# Fitting a minibinder to a bacterial abasic site processing protein

The surface covered by this binder combines a helix, several loops and the ends of nearby strands, with greasy side chains lying among lysines and arginines. It belongs to an abasic site processing protein from bacteria. The binder, a 79-residue miniprotein, meets it with two helices and the loop between them.

The target sequence: MCFTVSVEKKAKEAIREYLQSHAGVQMPLTFEEDHYLVSGFAHPRLPVIRQGAITLSEWGLIPSFAVEERAAELQKMTLNARADTIYEKPSYKQSIVSQRCVLVVDGFFEWRHENGKKHPYYIYPADETVFYMGCIYNSWVNKLTGEVRDTFSIITTDANPLMAYIHNSKKRMPLILRHDDLAAWIDPATKRSSVEQLMRPYPEEAMRAHAISSDAGNPRINRNRPEIKHPVGK

The starting binder: DELKADIMLLRFALELLDDDMSEEQIKFIAKMVKRIRKRNRESEDDDDDSEKRRKMRKLIRKLLRRVRKILKRIMRKQQ

Predicted structure:
């Protein structure tokens, strides 16, 4: 499953370009942080593109039925939503209908299991642009305080051959969209059959990967550094 | 009341994830099981209603059997 992403220079540039080419799209106050590596289990606030807006949203979808005492624990379980069951799951089935969004990332991280050890890889676009990850969102309202929290989940698909090699334990990958498909994805009116057609594995030839330092798996150190993405042997 | 809420949360987690859990999510499940067992022991000491106690024990037993089944399946897949 995809639990670790990079959101920094290229992602921020792509968001800026999106705002310039889409008049009337609202964005909250500037997103200044660089996340060379960030875990979904930290529930970071990341910019996601939705119909008419870019919002800073917490990774870990809180479904509308959640009570406030359980929201944080529910978020640990909702970092990813499987495309093959997304229309059936109570947490996701309302969101997939009309609350689709896009997370823009520089790349993401996955671990290969080999001889009882985990070996991290950094995965990024072959053309060295960004990935547009297909997501769902929910704006959860705390009924006691009136606070609104914007939350999202990354959709996953079956792995392509590259990701089946890298993520050999589960053979899953994030849903990655073509740039030309973004408008259809975020449009609440897009029919279910069209949405389902977009939830396909991204082609391996559009991706590149390299092995990186095992430091990527060590939460005890500062992993939010440019060096974390460097190929092993440099 | 808190015990019932914990049981519902664990049930929800198992329905949502089934055997598709990360290591972090497995740790969370283990923590929930431990919390349920502790709260069940505390409730047992305070409760005179033997029928209510019997129903709660059966519910927890069934839930923990389901947890063990799912974890077993995860372990087999990882081999």
């Amino acid at each position: 499953m995809c639990f670790t992403v990079s959101v920094e220079k290229k992602a921020k540039e792509a968001i800026r370009e999106y705002l310039q080419s889409h008049a009337g799209v609202q964005m909250p106050l500037t997103f200044e942080e660089d996340h060379y590596l960030v875990s979904g289990f930290a529930h970071p606030r990341l910019p996601v593109i939705r119909q008419g807006a870019i919002t800073l949203s917490e990774w870990g979808l809180i479904p509308s039925f959640a009570v406030e005492e359980r929201a944080a624990e529910l978020q640990k379980m909702t970092l990813n939503a499987r495309a093959d069951t997304i229309y059936e799951k109570p947490s996701y089935k309302q969101s997939i209908v009309s609350q689709r969004c896009v997370l823009v990332v520089d790349g993401f991280f996955e671990w290969r299991h080999e001889n009882g050890k985990k070996h991290p890889y950094y995965i990024y676009p072959a053309d060295e642009t960004v990935f547009y990850m297909g997501c769902i969102y929910n704006s959860w309202v705390n009924k006691l305080t009136g606070e609104v929290r914007d939350t999202f989940s990354i959709i996953t698909t079956d792995a392509n051959p590259l990701m089946a090699y890298i993520h050999n334990s589960k053979k899953r990958m994030p849903l990655i969209l073509r740039h030309d498909d973004l408008a259809a994805w975020i449009d609440p009116a897009t029919k279910r059959s069209s949405v389902e057609q977009l939830m396909r594995p991204y082609p391996e030839e559009a991706m590149r990967a390299h092995a990186i330092s095992s430091d990527a798996g060590n939460p005890r150190i500062n992993r939010n550094r440019p060096e974390i993405k460097h190929p092993v042997g440099k | 009341d808190e015990l019932k809420a914990d049981i519902m949360l664990l049930r929800f987690a198992l329905e949502l994830l089934d055997d598709d859990m990360s290591e972090e999510q497995i740790k969370f499940i283990a923590k929930m099981v431990k919390r349920i067992r502790k709260r069940n022991r505390e409730s047992e000491d305070d409760d005179d209603d033997s029928e209510k106690r019997r129903k709660m024990r059966k519910l927890i037993r069934k839930l923990l059997r389901r947890v063990r089944k799912i974890l077993k399946r995860i372990m087999r897949k990882q081999q």

All structures and binding effects here come from computer prediction, with nothing measured. Each trial makes two replacements in the best design so far, called the parent. Replacements are always in the binder.

## The two helices and their connecting loop

What does L9→M + E24→Y do? L9, in the first helix, rests on target E73 and L74, while E24, in the second, lies against target F41. Predicted binding is far weaker, and the pair is dropped. No reliable pose emerges, so the contacts cannot say which replacement is responsible.

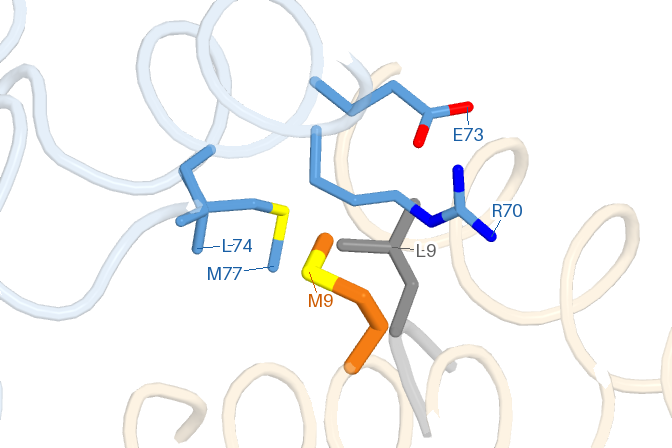
L9→M near target R70, E73, L74 and M77, with the old side chain gray, the new one orange and the target's residues blue. The close-ups each come from a single predicted structure, whose polar contacts are dashed; the text counts only contacts that most of the models share.

How about D19→E + E24→R? D19, in the loop, has no lasting contact, and E24 touches target F41. This design is expected to be a stronger binder and becomes the parent. E19 makes a backbone hydrogen bond with target K170, R24 stays on F41, and the first helix gains packing on target V67 and R70. Arginine may suit an aromatic face better than glutamate does, though either replacement could account for the gain.

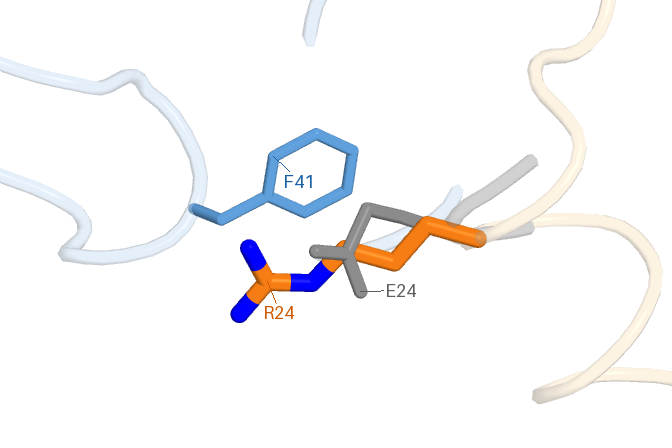
E24→R beside target F41.

What happens with Q25→L + R39→F in the second helix? Q25 lies against target F3 and F41 and hydrogen-bonds to the backbone of target K76, while R39 sits near the like charge of target R70. The calculation strongly disfavors the pair, so the parent stays. The pose is too uncertain to read, but leucine's side chain cannot make glutamine's hydrogen bond, which is one plausible cause.

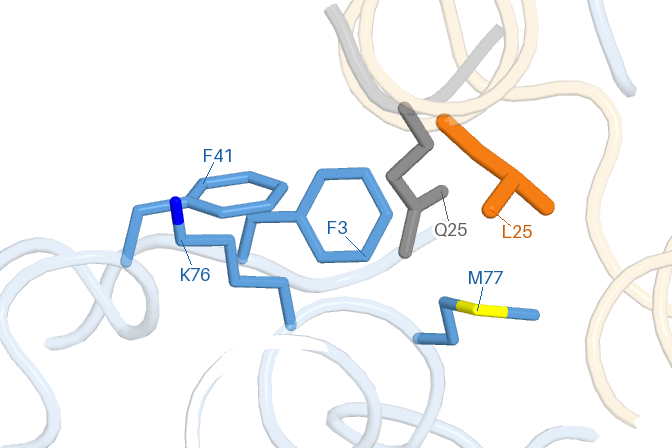
Q25→L among target F3, F41, K76 and M77.

How does F12→I + M21→Q fare? F12 sits against target P63, F65, A66 and L74. M21 touches target M77 and makes a backbone hydrogen bond with K170. The variant scores below the parent and is set aside. I12 retains F65 and L74, Q21 moves to target M1, and binder Q25 loses its bond to K76. A polar residue at 21 may be a poor partner for greasy M77, although isoleucine could contribute too.

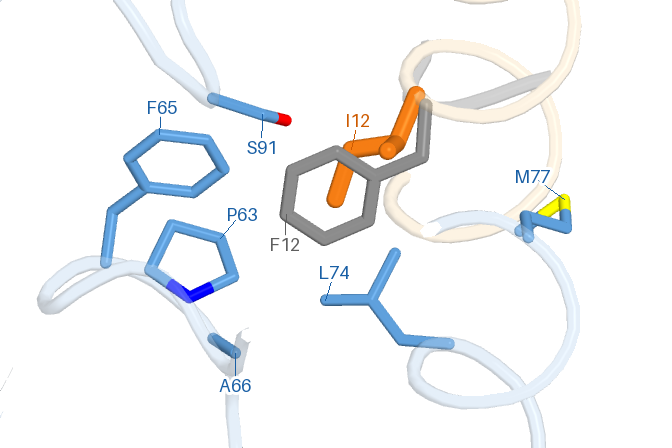
F12→I with target P63, F65, A66, L74 and M77.

## Along the target's helix and its neighboring loops

What follows from E2→Y + D6→W? Both acids, near the start of the first helix, form salt bridges with target R70. Predicted binding is about unchanged, and the parent is retained. Y2 finds no regular partner and W6 only grazes R70, so these salt bridges appear dispensable, perhaps because water competes for them at the edge of the interface.

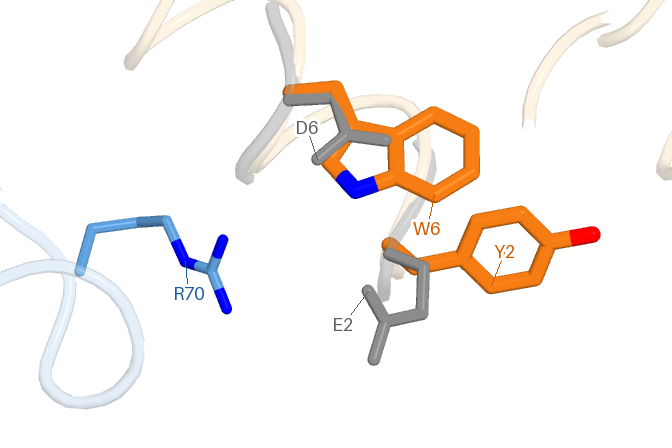
E2→Y + D6→W around target R70.

What does F12→L + L16→A bring? F12 occupies the patch around target F65 and L74, and L16, a turn further on, leans on target M77 and Y92. The pair is predicted to be tolerated, without a gain, and is not kept. L12 touches F65, L74 and P90, while A16 holds on to Y92. Binder L17 now reaches M77, possibly making up for the shortened side chain.

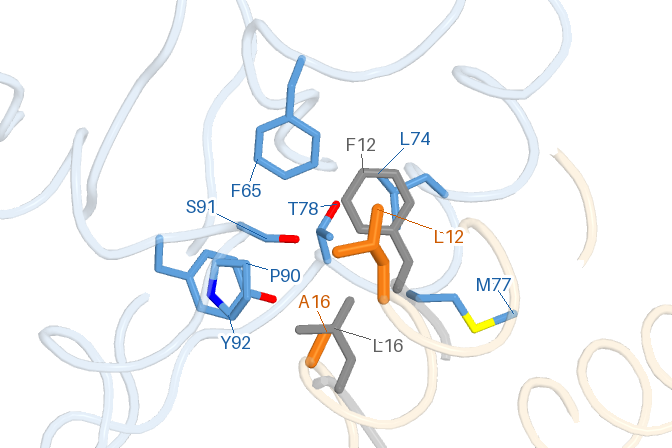
F12→L + L16→A with target F65, L74, M77, P90 and Y92.

And A5→D + F28→Y? A5 touches target R70, while F28, in the second helix, lies across target E73 and K76. The design scores level with the parent, which stays. D5 only brushes target V67 and R70, and binder E2 and D6 lose their salt bridges. Y28 rests on K76 and M77, suggesting that this spot has room for an added hydroxyl.

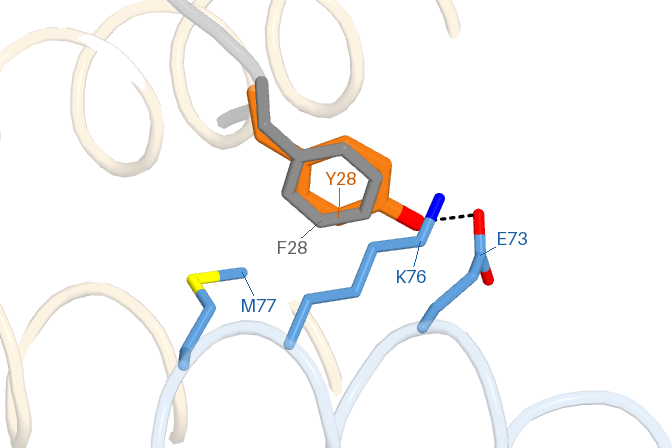
F28→Y beside target E73, K76 and M77.

## The loop and the residues flanking it

What is the effect of D20→E + S22→A? D20 touches target M1 and forms salt bridges with R82 and R172, while S22 contacts target F3. This is expected to be a much weaker binder and is discarded. E20 trades the arginines for target K170, A22 loses contact, and binder E19 and M21 give up their bonds to K170. The charge is conserved, so aspartate's shorter reach may matter, or serine may help shape the loop.

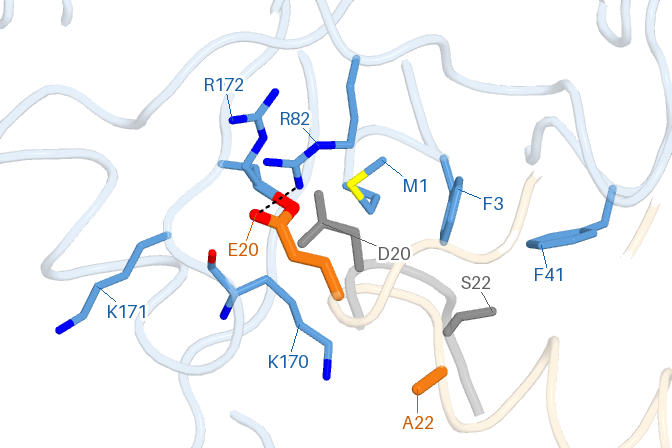
D20→E + S22→A near target M1, F3, R82, K170 and R172.

Where does F12→Y + Q25→M lead? F12 lies on the patch around target F65 and L74, and Q25 bonds to the backbone of target K76. The variant scores far below the parent and goes no further. Y12 keeps only F65, M25 settles on target M77 without the hydrogen bond, and binder D20 loses its salt bridge to R82. A hydroxyl in a greasy patch and a missing polar anchor are both plausible costs.

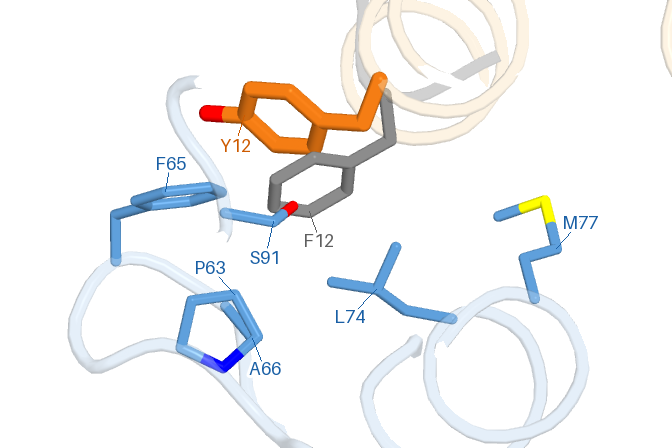
F12→Y with target P63, F65, A66, L74 and M77.

What about L16→N + E23→I? L16 contacts target M77 and Y92, whereas E23 only skims target K118. Predicted binding is weaker, so the parent stands. N16 sits loosely by target S91 and Y92, and I23 makes no consistent contact. Since alanine is tolerated at 16 in an earlier pair, asparagine's polarity or poor fit to a helix is a likelier problem than lost bulk, though I23 may share the blame.

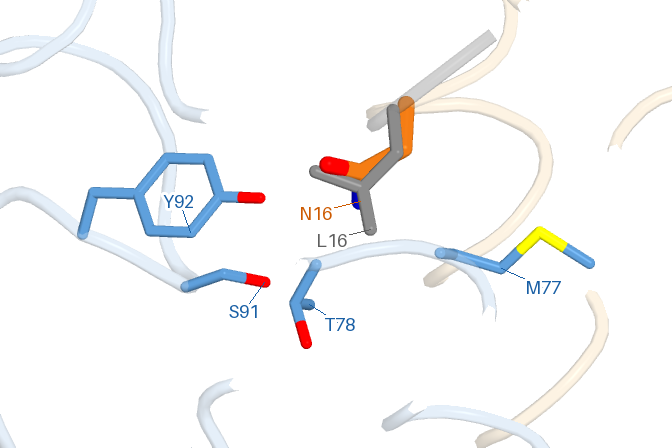
L16→N near target M77, T78, S91 and Y92.

How does the binder take D6→Q + Q25→Y? D6 pairs with target R70, and Q25 lies by target F3 and F41, bonded to K76. The combination is predicted to be severely damaging and is rejected. There is no dependable pose to inspect. Because D6 has already been replaced without harm, suspicion falls mainly on the bulky ring at 25.

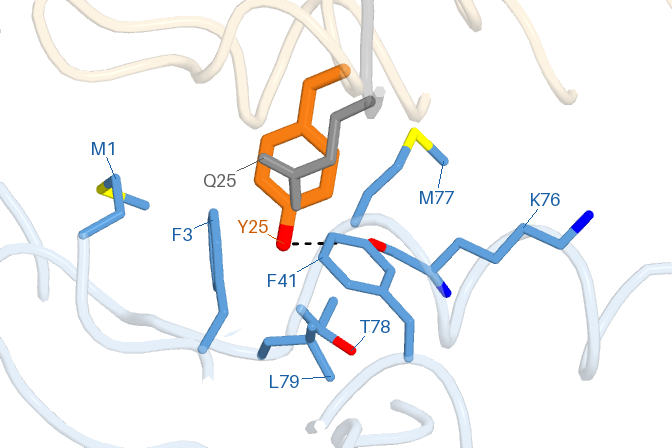
Q25→Y among target F3, F41, K76, M77 and L79.

What comes of M21→F + Q25→F? M21 touches target M77 and bonds through the backbone with K170, while Q25 bonds to target K76. Predicted binding is much weaker, leaving the parent in place. The calculation settles on no convincing pose. Loss of Q25 is the common thread with several earlier setbacks, so this result says little about F21 itself.

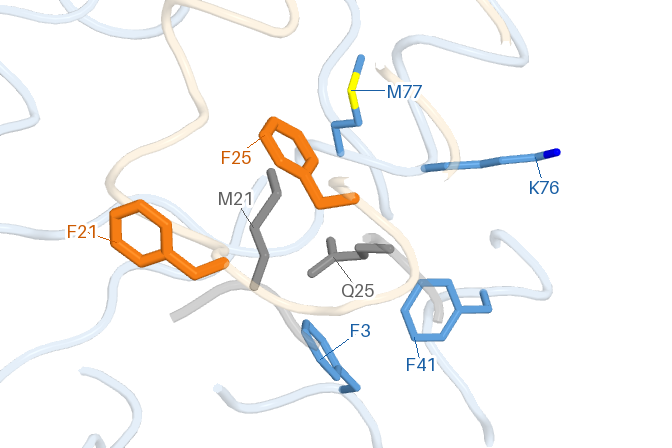
M21→F + Q25→F near target F3, F41, K76 and M77.

And F12→V + M21→F? F12 covers target P63, F65, A66 and L74, and M21 sits on target M77. The pair is favored by the calculation and becomes the new parent. V12 touches F65, L74 and M77, while F21 preserves both the M77 contact and the backbone bond with K170. Binder L16 and D18 also reach target K89. A smaller side chain at 12 may let the helix settle differently, but the credit cannot be divided. F21 evidently can be accommodated, which points to F25 in the previous trial.

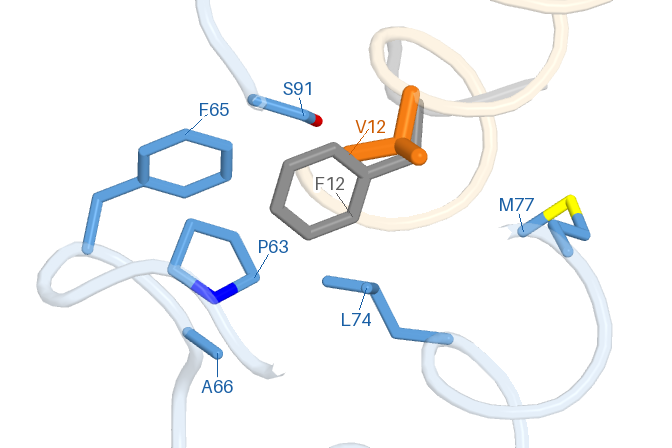
F12→V with target P63, F65, A66, L74 and M77.

## The first helix and its exit into the loop

What does D6→L + E19→A change? D6 pairs with target R70. In this parent, E19 touches target A81 and R82, bonds to R82's backbone and forms a salt bridge with K89. The calculation shows no real preference, so the parent is kept. L6 hardly reaches R70, while A19 makes a backbone hydrogen bond with target K170. Neither acid seems essential here.

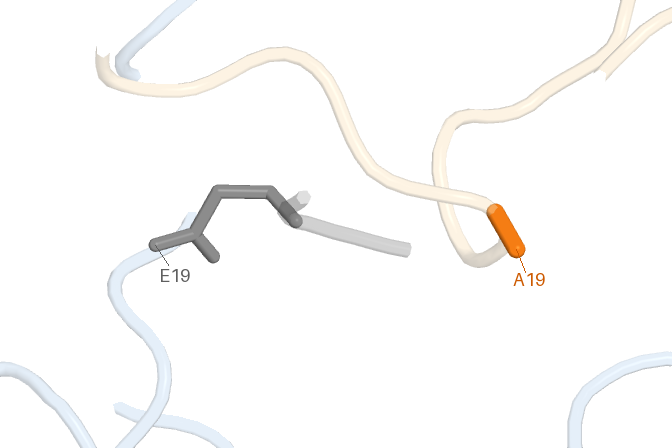
E19→A, with the old binder laid onto the new pose and no target residue close enough to be drawn.

How does M8→F + F28→Q compare? M8 stretches across target F65, A66, V67, R70 and L74, and F28 lies on target E73 and K76. Predicted binding is much the same, and the pair is not adopted. F8 touches only V67 and Q28 only K76. The contacts do not explain why so much packing can go at no apparent cost.

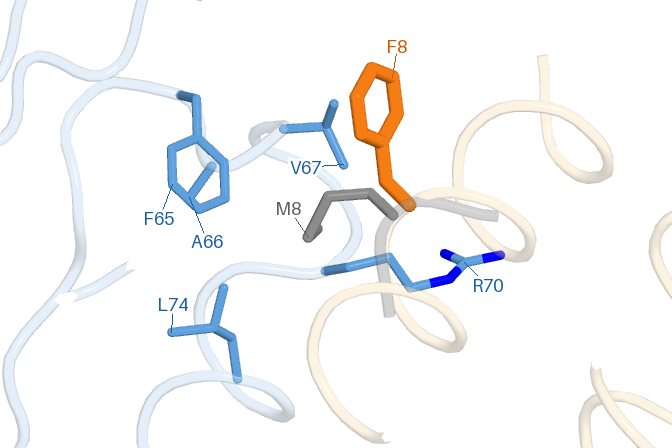
M8→F beside target F65, A66, V67, R70 and L74.

What results from L9→Q + E19→F? L9 nestles against target R70, E73 and L74, while E19 engages target A81, R82 and K89. The design is expected to be a far weaker binder and is not taken forward. Q9 bonds to R70's backbone but leaves E73 and L74, F19 rests on R82, and binder M8 loses much of its packing. Lost leucine packing is a reasonable suspect, given the earlier result with methionine at 9, though the bulk of F19 may also matter.

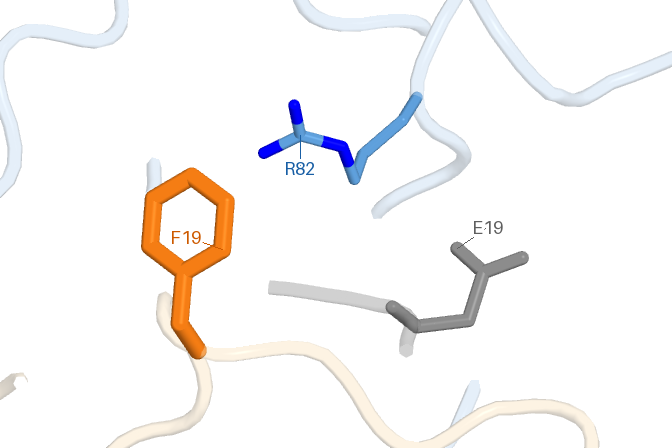
E19→F beside target R82, with the old binder laid onto the new pose.

## The interface as a whole

The best design carries F12→V + D19→E + M21→F + E24→R. It scores far above the starting binder, and its interface is predicted with confidence.

Its sequence: DELKADIMLLRVALELLDEDFSERQIKFIAKMVKRIRKRNRESEDDDDDSEKRRKMRKLIRKLLRRVRKILKRIMRKQQ

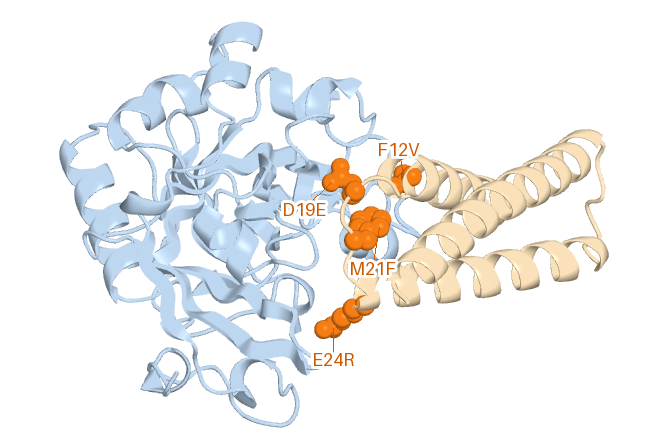
The final complex, with the target pale blue, the binder pale orange and the side chains that differ from the start as orange spheres.

The predictions favor a nonpolar face against target F65, L74, M77 and Y92, supplied by binder L9, V12, L16 and F21. Beside it, they favor a short acid at binder position 20 for target R82 and R172, glutamine at 25 for the backbone of target K76, and arginine at 24 against target F41. Binder positions 2, 5, 6, 8 and 28 look permissive, and 19 accepts glutamate or alanine.

Because every replacement comes paired, the cautions are inferences. The predictions argue against polar side chains at binder positions 9, 12, 16 and 21, against even methionine in place of L9, and against altering D20 and S22 together. Most consistently, they disfavor exchanging Q25 for a greasy or aromatic residue.